# Fitting a nanobody to a helical surface of dephospho-CoA kinase

A surface that mixes oily and charged groups poses two problems at once. A binder must cover the leucines and aromatic rings closely, yet supply partners for the polar groups it screens from water. Such a surface is the site here, on helices of dephospho-CoA kinase from Candidatus Saccharibacteria.

Target sequence: MNTSSNNQRSQQPPIIGISGTFASGKDTLSKFLSEHYGYFVESSGDLVRRLSMARHGSIERPDLRETAEYYRKTFGPRFLIDTQIKHYNEQKQNFSGLIIHGLRALGEAKAVKEAGGVLIFVDAPIEERYQRMLSRKRDQEVKLSLEEFKRAEALEWHGGDTDSDFNLAGIKQAADIVLENNGSLESFLSEAVNRLKLPPAGQNA

Starting nanobody: EVQLVESGGGVVQPGGSLRLSCVASRIIFNYGIIAWYRQTPGNQRDWLATIIIYGGTDYADSVKGRFTVSRDNAKNTVYLQMNSLRPEDTALYYCRDLNRDYWGQGTLVTVSS

Computed backbone of the complex, before any changes:
Amino acid sequence: MNTSSNNQRSQQPPIIGISGTFASGKDTLSKFLSEHYGYFVESSGDLVRRLSMARHGSIERPDLRETAEYYRKTFGPRFLIDTQIKHYNEQKQNFSGLIIHGLRALGEAKAVKEAGGVLIFVDAPIEERYQRMLSRKRDQEVKLSLEEFKRAEALEWHGGDTDSDFNLAGIKQAADIVLENNGSLESFLSEAVNRLKLPPAGQNA
Amino acid sequence: EVQLVESGGGVVQPGGSLRLSCVASRIIFNYGIIAWYRQTPGNQRDWLATIIIYGGTDYADSVKGRFTVSRDNAKNTVYLQMNSLRPEDTALYYCRDLNRDYWGQGTLVTVSS
């Protein structure tokens, strides 16, 4: 005797890679999926920050950028992602899947897709993203002017043509799902759940 | 519970050599982004070297050519081989997992006549 259709059946993606423009809502989406769908979150940004503190004694943006470029060019364009997938695989029985947050190079996006993952690119209007950056000061994040914010992002939009270079533009083109965070938080998260073919979050047991 | 354990510290003459060991749990070792640091009293911990899963290494300028980091996958162990030791190398030496930001307890190296 089967229970047919009382619960939404889902085949949750085993790996989700999340990239996007600065302050577009990537962190919010990652947290939501982790909390409601049991994903383990790996942050490439946290790893790069620890590497940068080792190399430079600093987590200022130019040092973070140099560190990420150095490690990708020296140890491979996908080394950060391959490392994170292997870490997850040693403990995957405790989670529904893996979120890799903060993809910034095309080789990283390729690693996610080659592992059978779903690649999401999150975007939002520049004005909203800038205001979110100004209002979310929590850690060591330095406030930027609008022009500094644009310039910092432009360095990551298409920083070069190799798989190791920063290339948000290339990642957006390669994404399986592009989400626009230009309305309510509720509509943004609901669209993500729908596009990932997950059961509705409001139906928790 | 214990994720990283350093050993191999001791007293050595200037010009001598010493090999430190860092035994890691399988999860930490399999991801293999492990770094060596040292600390003298009253100072910050100084980064010395990092070893990455696929055998790549990165060294601080102050120790290039004298210190070598390596691994033994069968023993889940990373080594720091220290050659041509100087009195200023006297410090408490730590290994650190850069993936999860966990530190070992440290092992003391003293370089003196």

Numbering runs sequentially along each chain, without an antibody scheme. All structures and binding outcomes here are computed, not measured. Each candidate adds substitutions to the reference, the best nanobody so far, and is compared with it.

## 1. I52L/I53T/L98Y

The binder's Ile52, in CDR2, rests against target Tyr71, Phe75 and Phe79, while Ile53 has no steady partner. In CDR3, the Leu98 backbone hydrogen-bonds to target Arg50. Under I52L/I53T/L98Y, interaction is predicted to be strongly disfavoured. The model finds no reliable placement for this candidate, so the contacts cannot show which substitution is responsible.

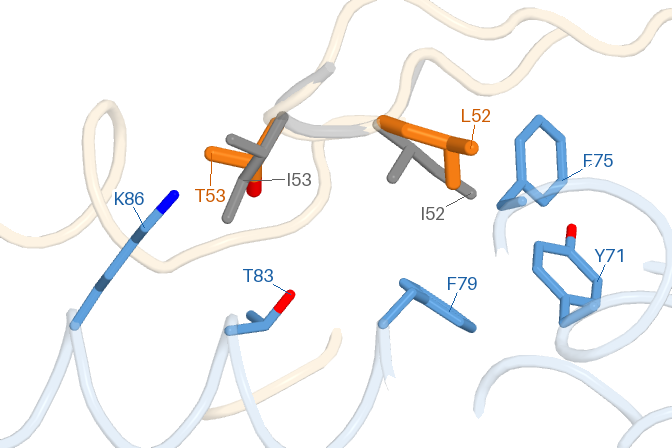
I52L and I53T laid onto the reference pose near target Tyr71, Phe75 and Phe79, with old side chains gray, new ones orange and target residues blue. The close-ups each come from a single predicted structure, whose polar contacts are dashed; the description keeps to bonds found in a majority of the models.

## 2. G56M/D58A

In CDR2, Gly56 grazes target Phe75, and Asp58 forms a salt bridge with target Arg55 and hydrogen bonds with Tyr70 and Tyr71. On this prediction, G56M/D58A would make binding much weaker. The pose becomes uncertain. Alanine can replace none of the carboxylate's polar bonds, a plausible cause, although methionine may also crowd the loop.

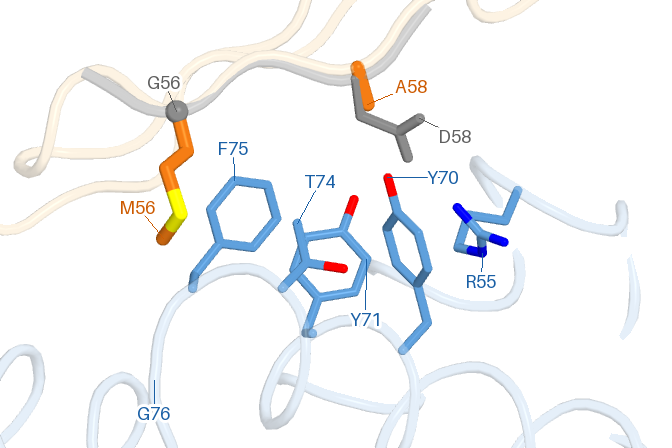
D58A and G56M on the reference pose, with target Arg55, Tyr70, Tyr71 and Phe75.

## 3. N30V/I33T/D101F

In CDR1, Asn30 has no regular contact and Ile33 just reaches target Leu47, Leu51 and Phe79. Asp101 of CDR3 lies against target Arg50. Grafting N30V/I33T/D101F onto the reference greatly loosens its predicted grip. No dependable pose emerges. Threonine brings a hydroxyl to an oily patch and phenylalanine removes a negative charge beside arginine; either could hurt.

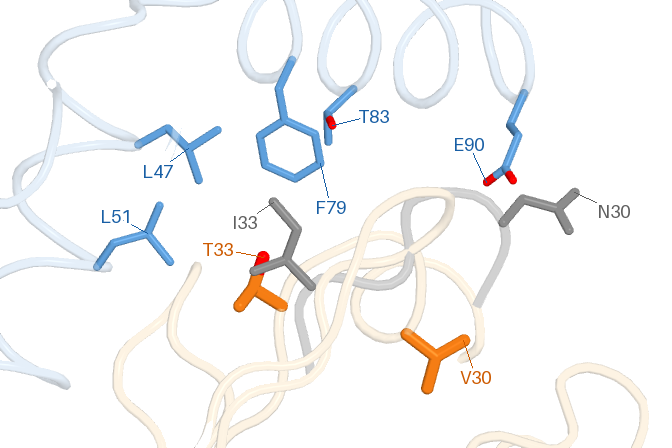
I33T and N30V with target Leu47, Leu51, Phe79, Thr83 and Glu90.

## 4. I27L/D58F

Ile27 of CDR1 brushes target His87, while Asp58 bonds to target Arg55, Tyr70 and Tyr71. Modelling suggests that, with I27L/D58F, the binder loses much of its affinity. Its placement is unresolved. A ring might seem a good neighbour for tyrosines, but it lacks aspartate's charge and oxygen atoms, which probably matters more than the peripheral change.

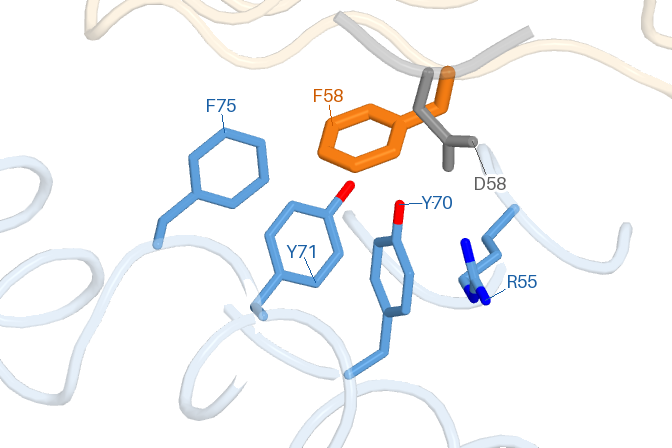
D58F with target Arg55, Tyr70, Tyr71 and Phe75.

## 5. Y31N/G56K/R100G

Tyr31 of CDR1 leans on target Lys86 and His87, and Gly56 skims target Phe75. Arg100 of CDR3 touches target Phe40 and His87 and forms a salt bridge with Glu42. The affinity forecast for Y31N/G56K/R100G is a decline from the reference. No trustworthy pose results. Glycine gives up all of arginine's reach and charge, but three simultaneous changes leave the cause open.

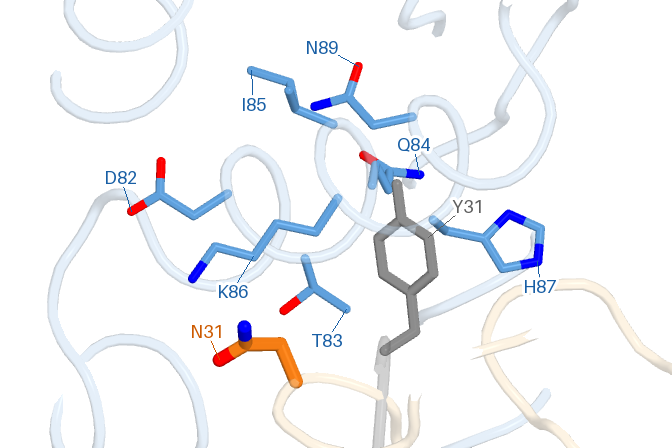
Y31N with target Thr83, Lys86, His87 and their neighbours.

## 6. I52L/R100G

Ile52 meets the target's three-ring cluster, and Arg100 pairs with target Glu42. Set against the reference, I52L/R100G is predicted to bind worse. Again the model cannot settle the complex. R100G is shared with candidate 5 and I52L with candidate 1, so both are suspects.

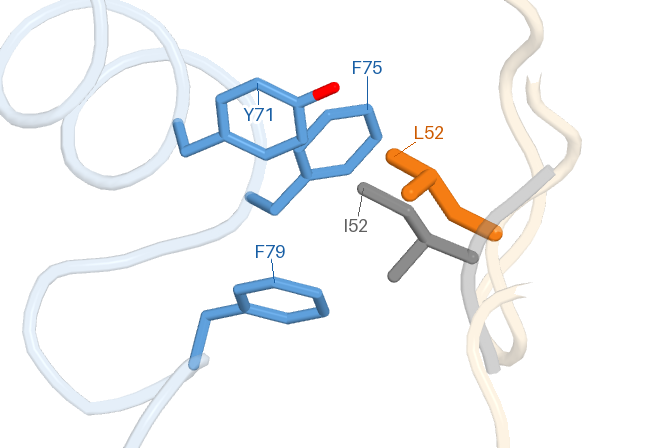
I52L with target Tyr71, Phe75 and Phe79.

## 7. Y31N/L98Q

Tyr31 contacts target Lys86 and His87, and Leu98 holds target Arg50 through its backbone. With Y31N/L98Q, the modelled interaction is heavily disfavoured, and the pose is undetermined. Glutamine has the same backbone atoms as leucine, so any harm at position 98 presumably comes through loop shape or side-chain polarity.

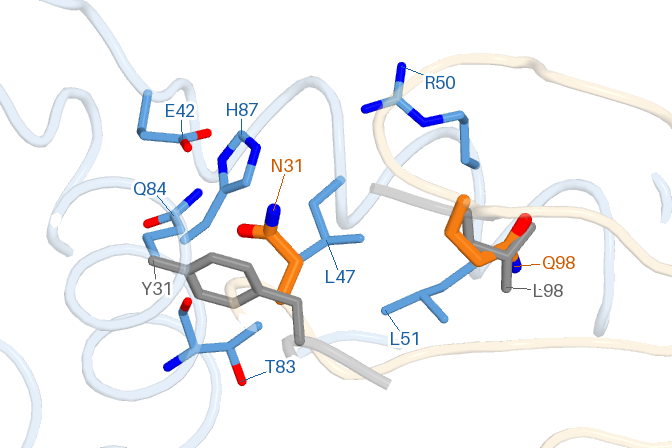
Y31N and L98Q on the reference pose, with target Leu47, Arg50, Leu51 and His87.

## 8. Y31N/I53T

Tyr31 lies along target Lys86 and His87, whereas Ile53 makes no lasting contact. On this prediction, Y31N/I53T would make binding stronger, and it becomes the reference.

The binder shifts. Asn31 touches target His87 and hydrogen-bonds to Glu90, and the binder's Tyr54 comes against target Lys86. Thr53 still has no steady partner. A compact amide donor suits a glutamate and may permit the new seating, though neither substitution is tested alone. Both appeared in losing candidates, so a combination's fate need not apply to each member.

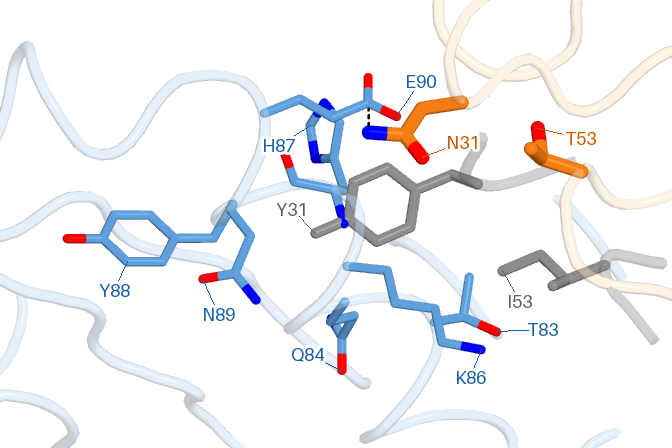
Y31N and I53T with target Thr83, Lys86, His87 and Glu90.

## 9. F29L/I33F/Y54F

In CDR1, Phe29 has no consistent contact and Ile33 only skims target Leu47 and Leu51. Tyr54 of CDR2 touches target Lys86 and hydrogen-bonds to Glu90. Adding F29L/I33F/Y54F improves the predicted grip, and all three substitutions are carried forward.

The pose moves again. Phe33 nestles among target Leu47, Leu51, Tyr71, Phe79 and Thr83. Phe54, lacking the hydroxyl, lies against target Asp82 and Lys86, while Leu29 remains uninvolved. The Asn31 backbone and Thr53 gain hydrogen bonds to target Thr83, and Ile52 now rests on target Phe75 but leaves Phe79. Filling the hydrophobic hollow with a ring is the likeliest benefit, though its contribution is not isolated.

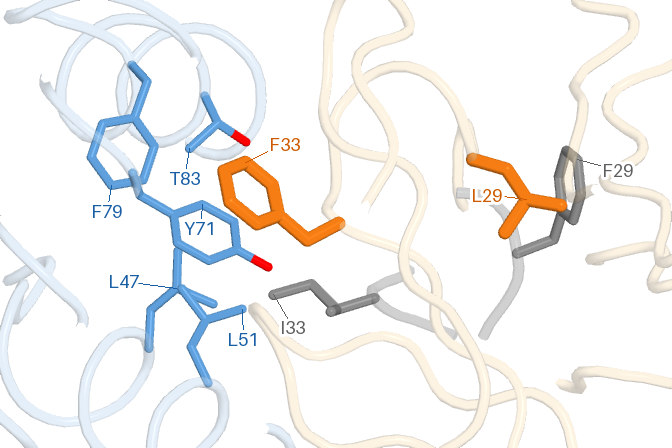
I33F and F29L with target Leu47, Leu51, Tyr71, Phe79 and Thr83.

## 10. I52L/G56K

Ile52 sits against target Phe75, which Gly56 lightly touches. Modelling suggests that I52L/G56K costs the binder a great deal of affinity. Yet Leu52 reaches target Tyr71, Phe75 and Phe79, and Lys56 lies along both phenylalanines. Meanwhile, the binder's Phe33 loses target Tyr71 and its Ile28 loses target Glu90. The new contacts may disturb the seating, and lysine brings charge to a nonpolar surface.

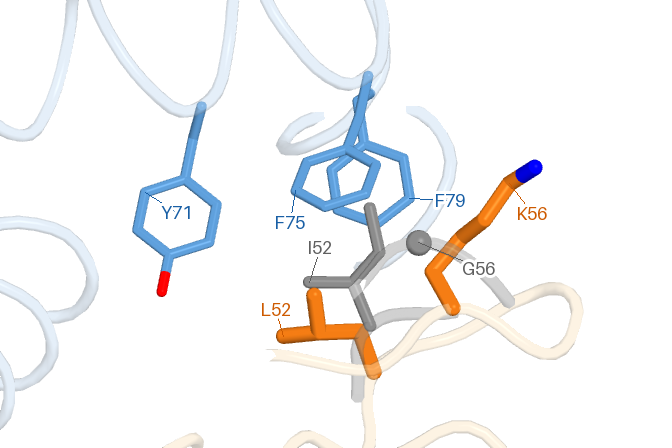
I52L and G56K with target Tyr71, Phe75 and Phe79.

## 11. F33V/F54Q/D101S

Phe33 fills the target's hollow, Phe54 covers target Asp82 and Lys86, and Asp101 now has a salt bridge to target Arg50. For F33V/F54Q/D101S, the expected affinity falls below the reference. Val33 retains only target Leu47, Gln54 hardly reaches Asp82, and Ser101 touches Arg50 without a salt bridge. Lost packing and lost charge pairing could each contribute.

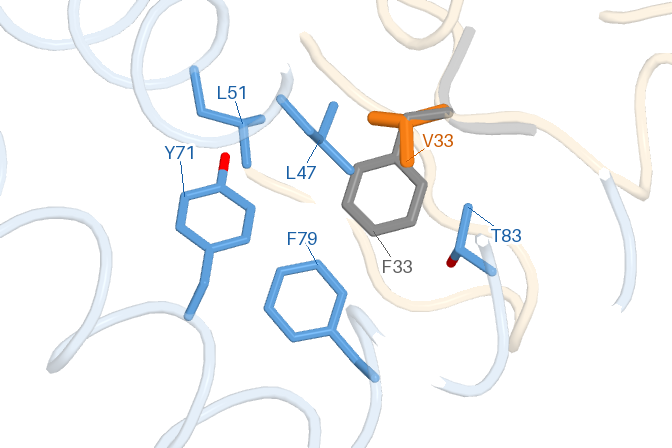
F33V with target Leu47, Leu51, Tyr71, Phe79 and Thr83.

## 12. N30E/I52L

Asn30 has no stable partner, and Ile52 contacts target Phe75. The predicted binding of N30E/I52L is judged far worse. Glu30 gains a salt bridge to target Lys86 and Leu52 again spans the three rings, but Asn31 and Thr53 both lose their hydrogen bonds to target Thr83. The resemblance to candidate 10 suggests that leucine, branching farther from the backbone than isoleucine, unsettles the fit.

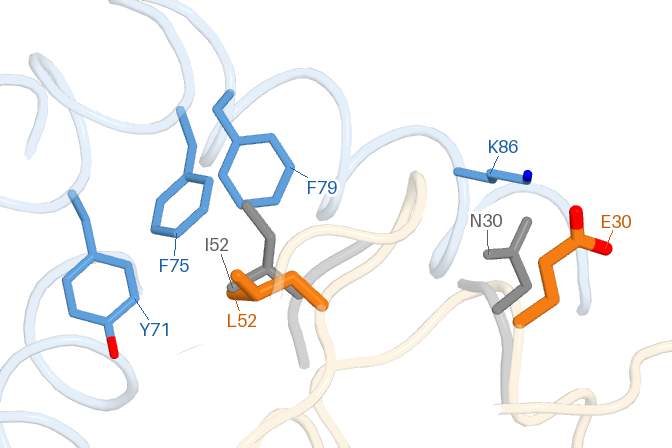
I52L and N30E with target Tyr71, Phe75, Phe79 and Lys86.

## 13. G32S/L98R/R100K

Gly32 of CDR1 grazes target Thr83. Leu98 touches target Leu51 besides bonding to Arg50, and Arg100 now hydrogen-bonds to target His87 and pairs with Glu90. Under G32S/L98R/R100K, interaction is predicted to be sharply disfavoured. No credible pose is found. Arg98 would put positive charge near target Arg50, and lysine has fewer hydrogen-bond donors than arginine, but these explanations remain guesses.

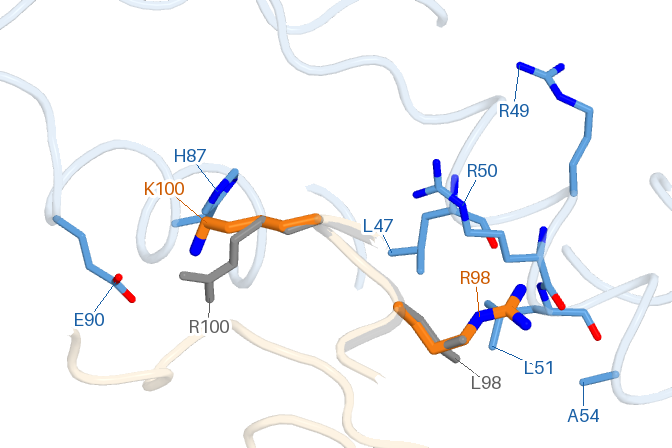
L98R and R100K on the reference pose, with target Arg50, Leu51, His87 and Glu90.

## 14. I28R/N31S

Ile28 of CDR1 rests on target Glu90. Asn31 touches target Lys86 and hydrogen-bonds to Glu90 and, through its backbone, Thr83. On this prediction, I28R/N31S would leave binding about the same, so the reference stays. Arg28 touches target Glu90 without forming a salt bridge, while Ser31 preserves the hydrogen bond to it. The bonds from binder positions 31 and 99 to target Thr83 disappear, suggesting that neither is essential.

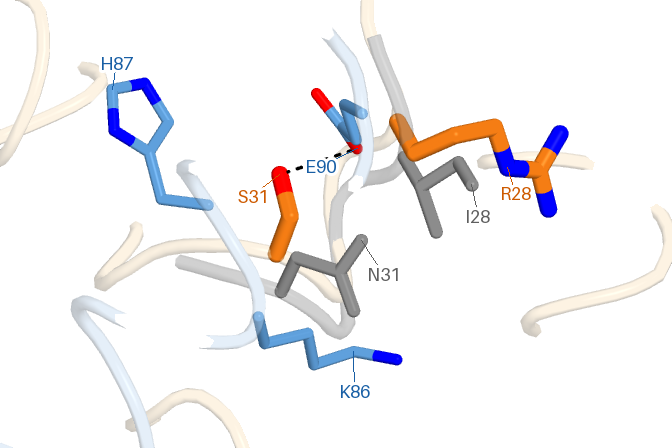
N31S and I28R with target Lys86, His87 and Glu90.

## 15. I52L/D58G

Ile52 adjoins target Phe75, and Asp58 bonds to target Arg55 and Tyr71. Introducing I52L/D58G severely loosens the computed grip. The complex has no well-defined pose, unlike candidates 10 and 12, which also carry Leu52. That difference points toward the missing carboxylate as an additional problem.

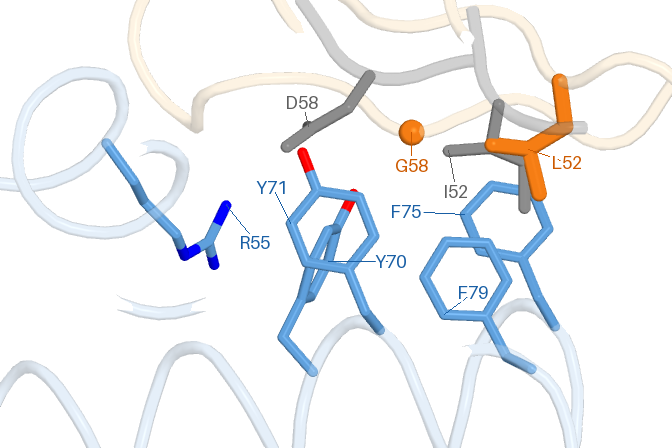
D58G and I52L with target Arg55, Tyr70, Tyr71, Phe75 and Phe79.

## 16. I28V/F33W/N99Q

Ile28 contacts target Glu90, Phe33 occupies the hollow, and Asn99 of CDR3 hydrogen-bonds to target Arg50 and Thr83. Modelling suggests that, with I28V/F33W/N99Q, affinity drops steeply. Trp33 keeps the ring's partners, adds target Leu80 and hydrogen-bonds to Thr83. Val28 scarcely reaches Glu90, and Gln99 keeps Arg50 but trades Thr83 for Leu47. These contacts do not explain so large a loss, although tryptophan may overfill the space.

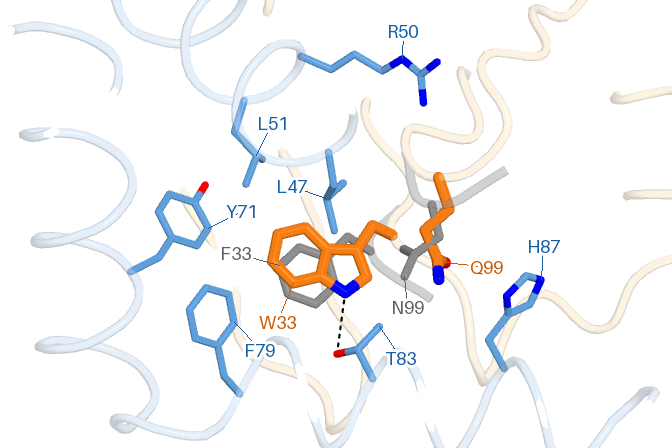
F33W and N99Q with target Leu47, Arg50, Leu51, Tyr71, Phe79 and Thr83.

## 17. T50K/D58L/N99S

Thr50 of CDR2 brushes target Tyr71, Asp58 bonds to target Arg55 and Tyr71, and Asn99 to target Arg50 and Thr83. The forecast for T50K/D58L/N99S is a large decline in affinity. The binder cannot be placed with confidence. Leucine resembles aspartate in shape but lacks its charge, which may matter, as may the long lysine near target Tyr71.

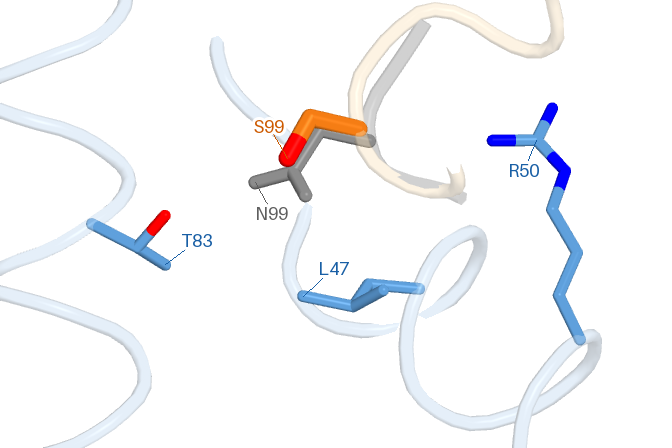
N99S on the reference pose, with target Leu47, Arg50 and Thr83.

## 18. I52L/D58E

Ile52 meets target Phe75, and Asp58 ties target Arg55 and Tyr71 to the binder. Compared with the reference, I52L/D58E is predicted to bind far worse, with no settled pose. Glutamate retains the charge but extends it by one carbon, so precise reach may matter, although Leu52 clouds that inference.

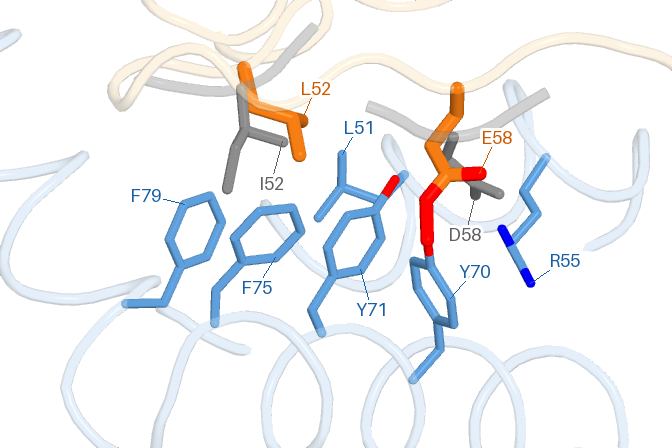
D58E and I52L with target Arg55, Tyr70, Tyr71, Phe75 and Phe79.

## What the target wants from a binder

The best design is candidate 9, carrying F29L/Y31N/I33F/I53T/Y54F. It is predicted to bind far better than the starting nanobody, with moderate confidence in the modelled interface.

Final nanobody: EVQLVESGGGVVQPGGSLRLSCVASRIILNNGFIAWYRQTPGNQRDWLATIITFGGTDYADSVKGRFTVSRDNAKNTVYLQMNSLRPEDTALYYCRDLNRDYWGQGTLVTVSS

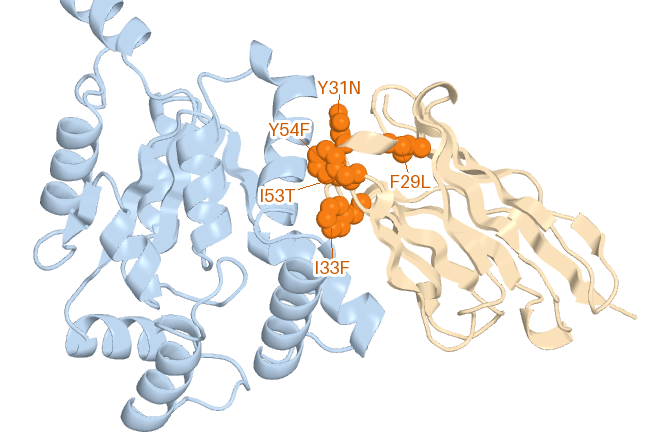
The final complex, with the target pale blue, the binder pale orange and side chains that differ from the start as orange spheres.

The predictions favour phenylalanine at binder position 33, filling the hollow lined by target Leu47, Leu51, Tyr71, Phe79 and Thr83. Around it they favour Ile52 against target Phe75, Thr53 bonding to target Thr83, and Phe54 across target Asp82 and Lys86. The framework's Trp47 covers target Ala54 and Arg55.

At the polar rim, the favoured arrangement pairs binder Asp58 with target Arg55 and Tyr71, Asp101 with target Arg50, and Arg100 with target His87 and Glu90. The backbones of Leu98 and Asn99 also hold target Arg50. Position 31 suits a small hydrogen-bonding side chain, asparagine or serine, directed at target Glu90.

The predictions argue against replacing Asp58, Leu98 or Arg100, putting leucine at 52, enlarging Gly56, or exchanging Phe33 for valine or tryptophan. Each warning comes from combined substitutions, so the recurring patterns at 52 and 58 carry the most weight. In these models, extra contacts are no guarantee of a better fit.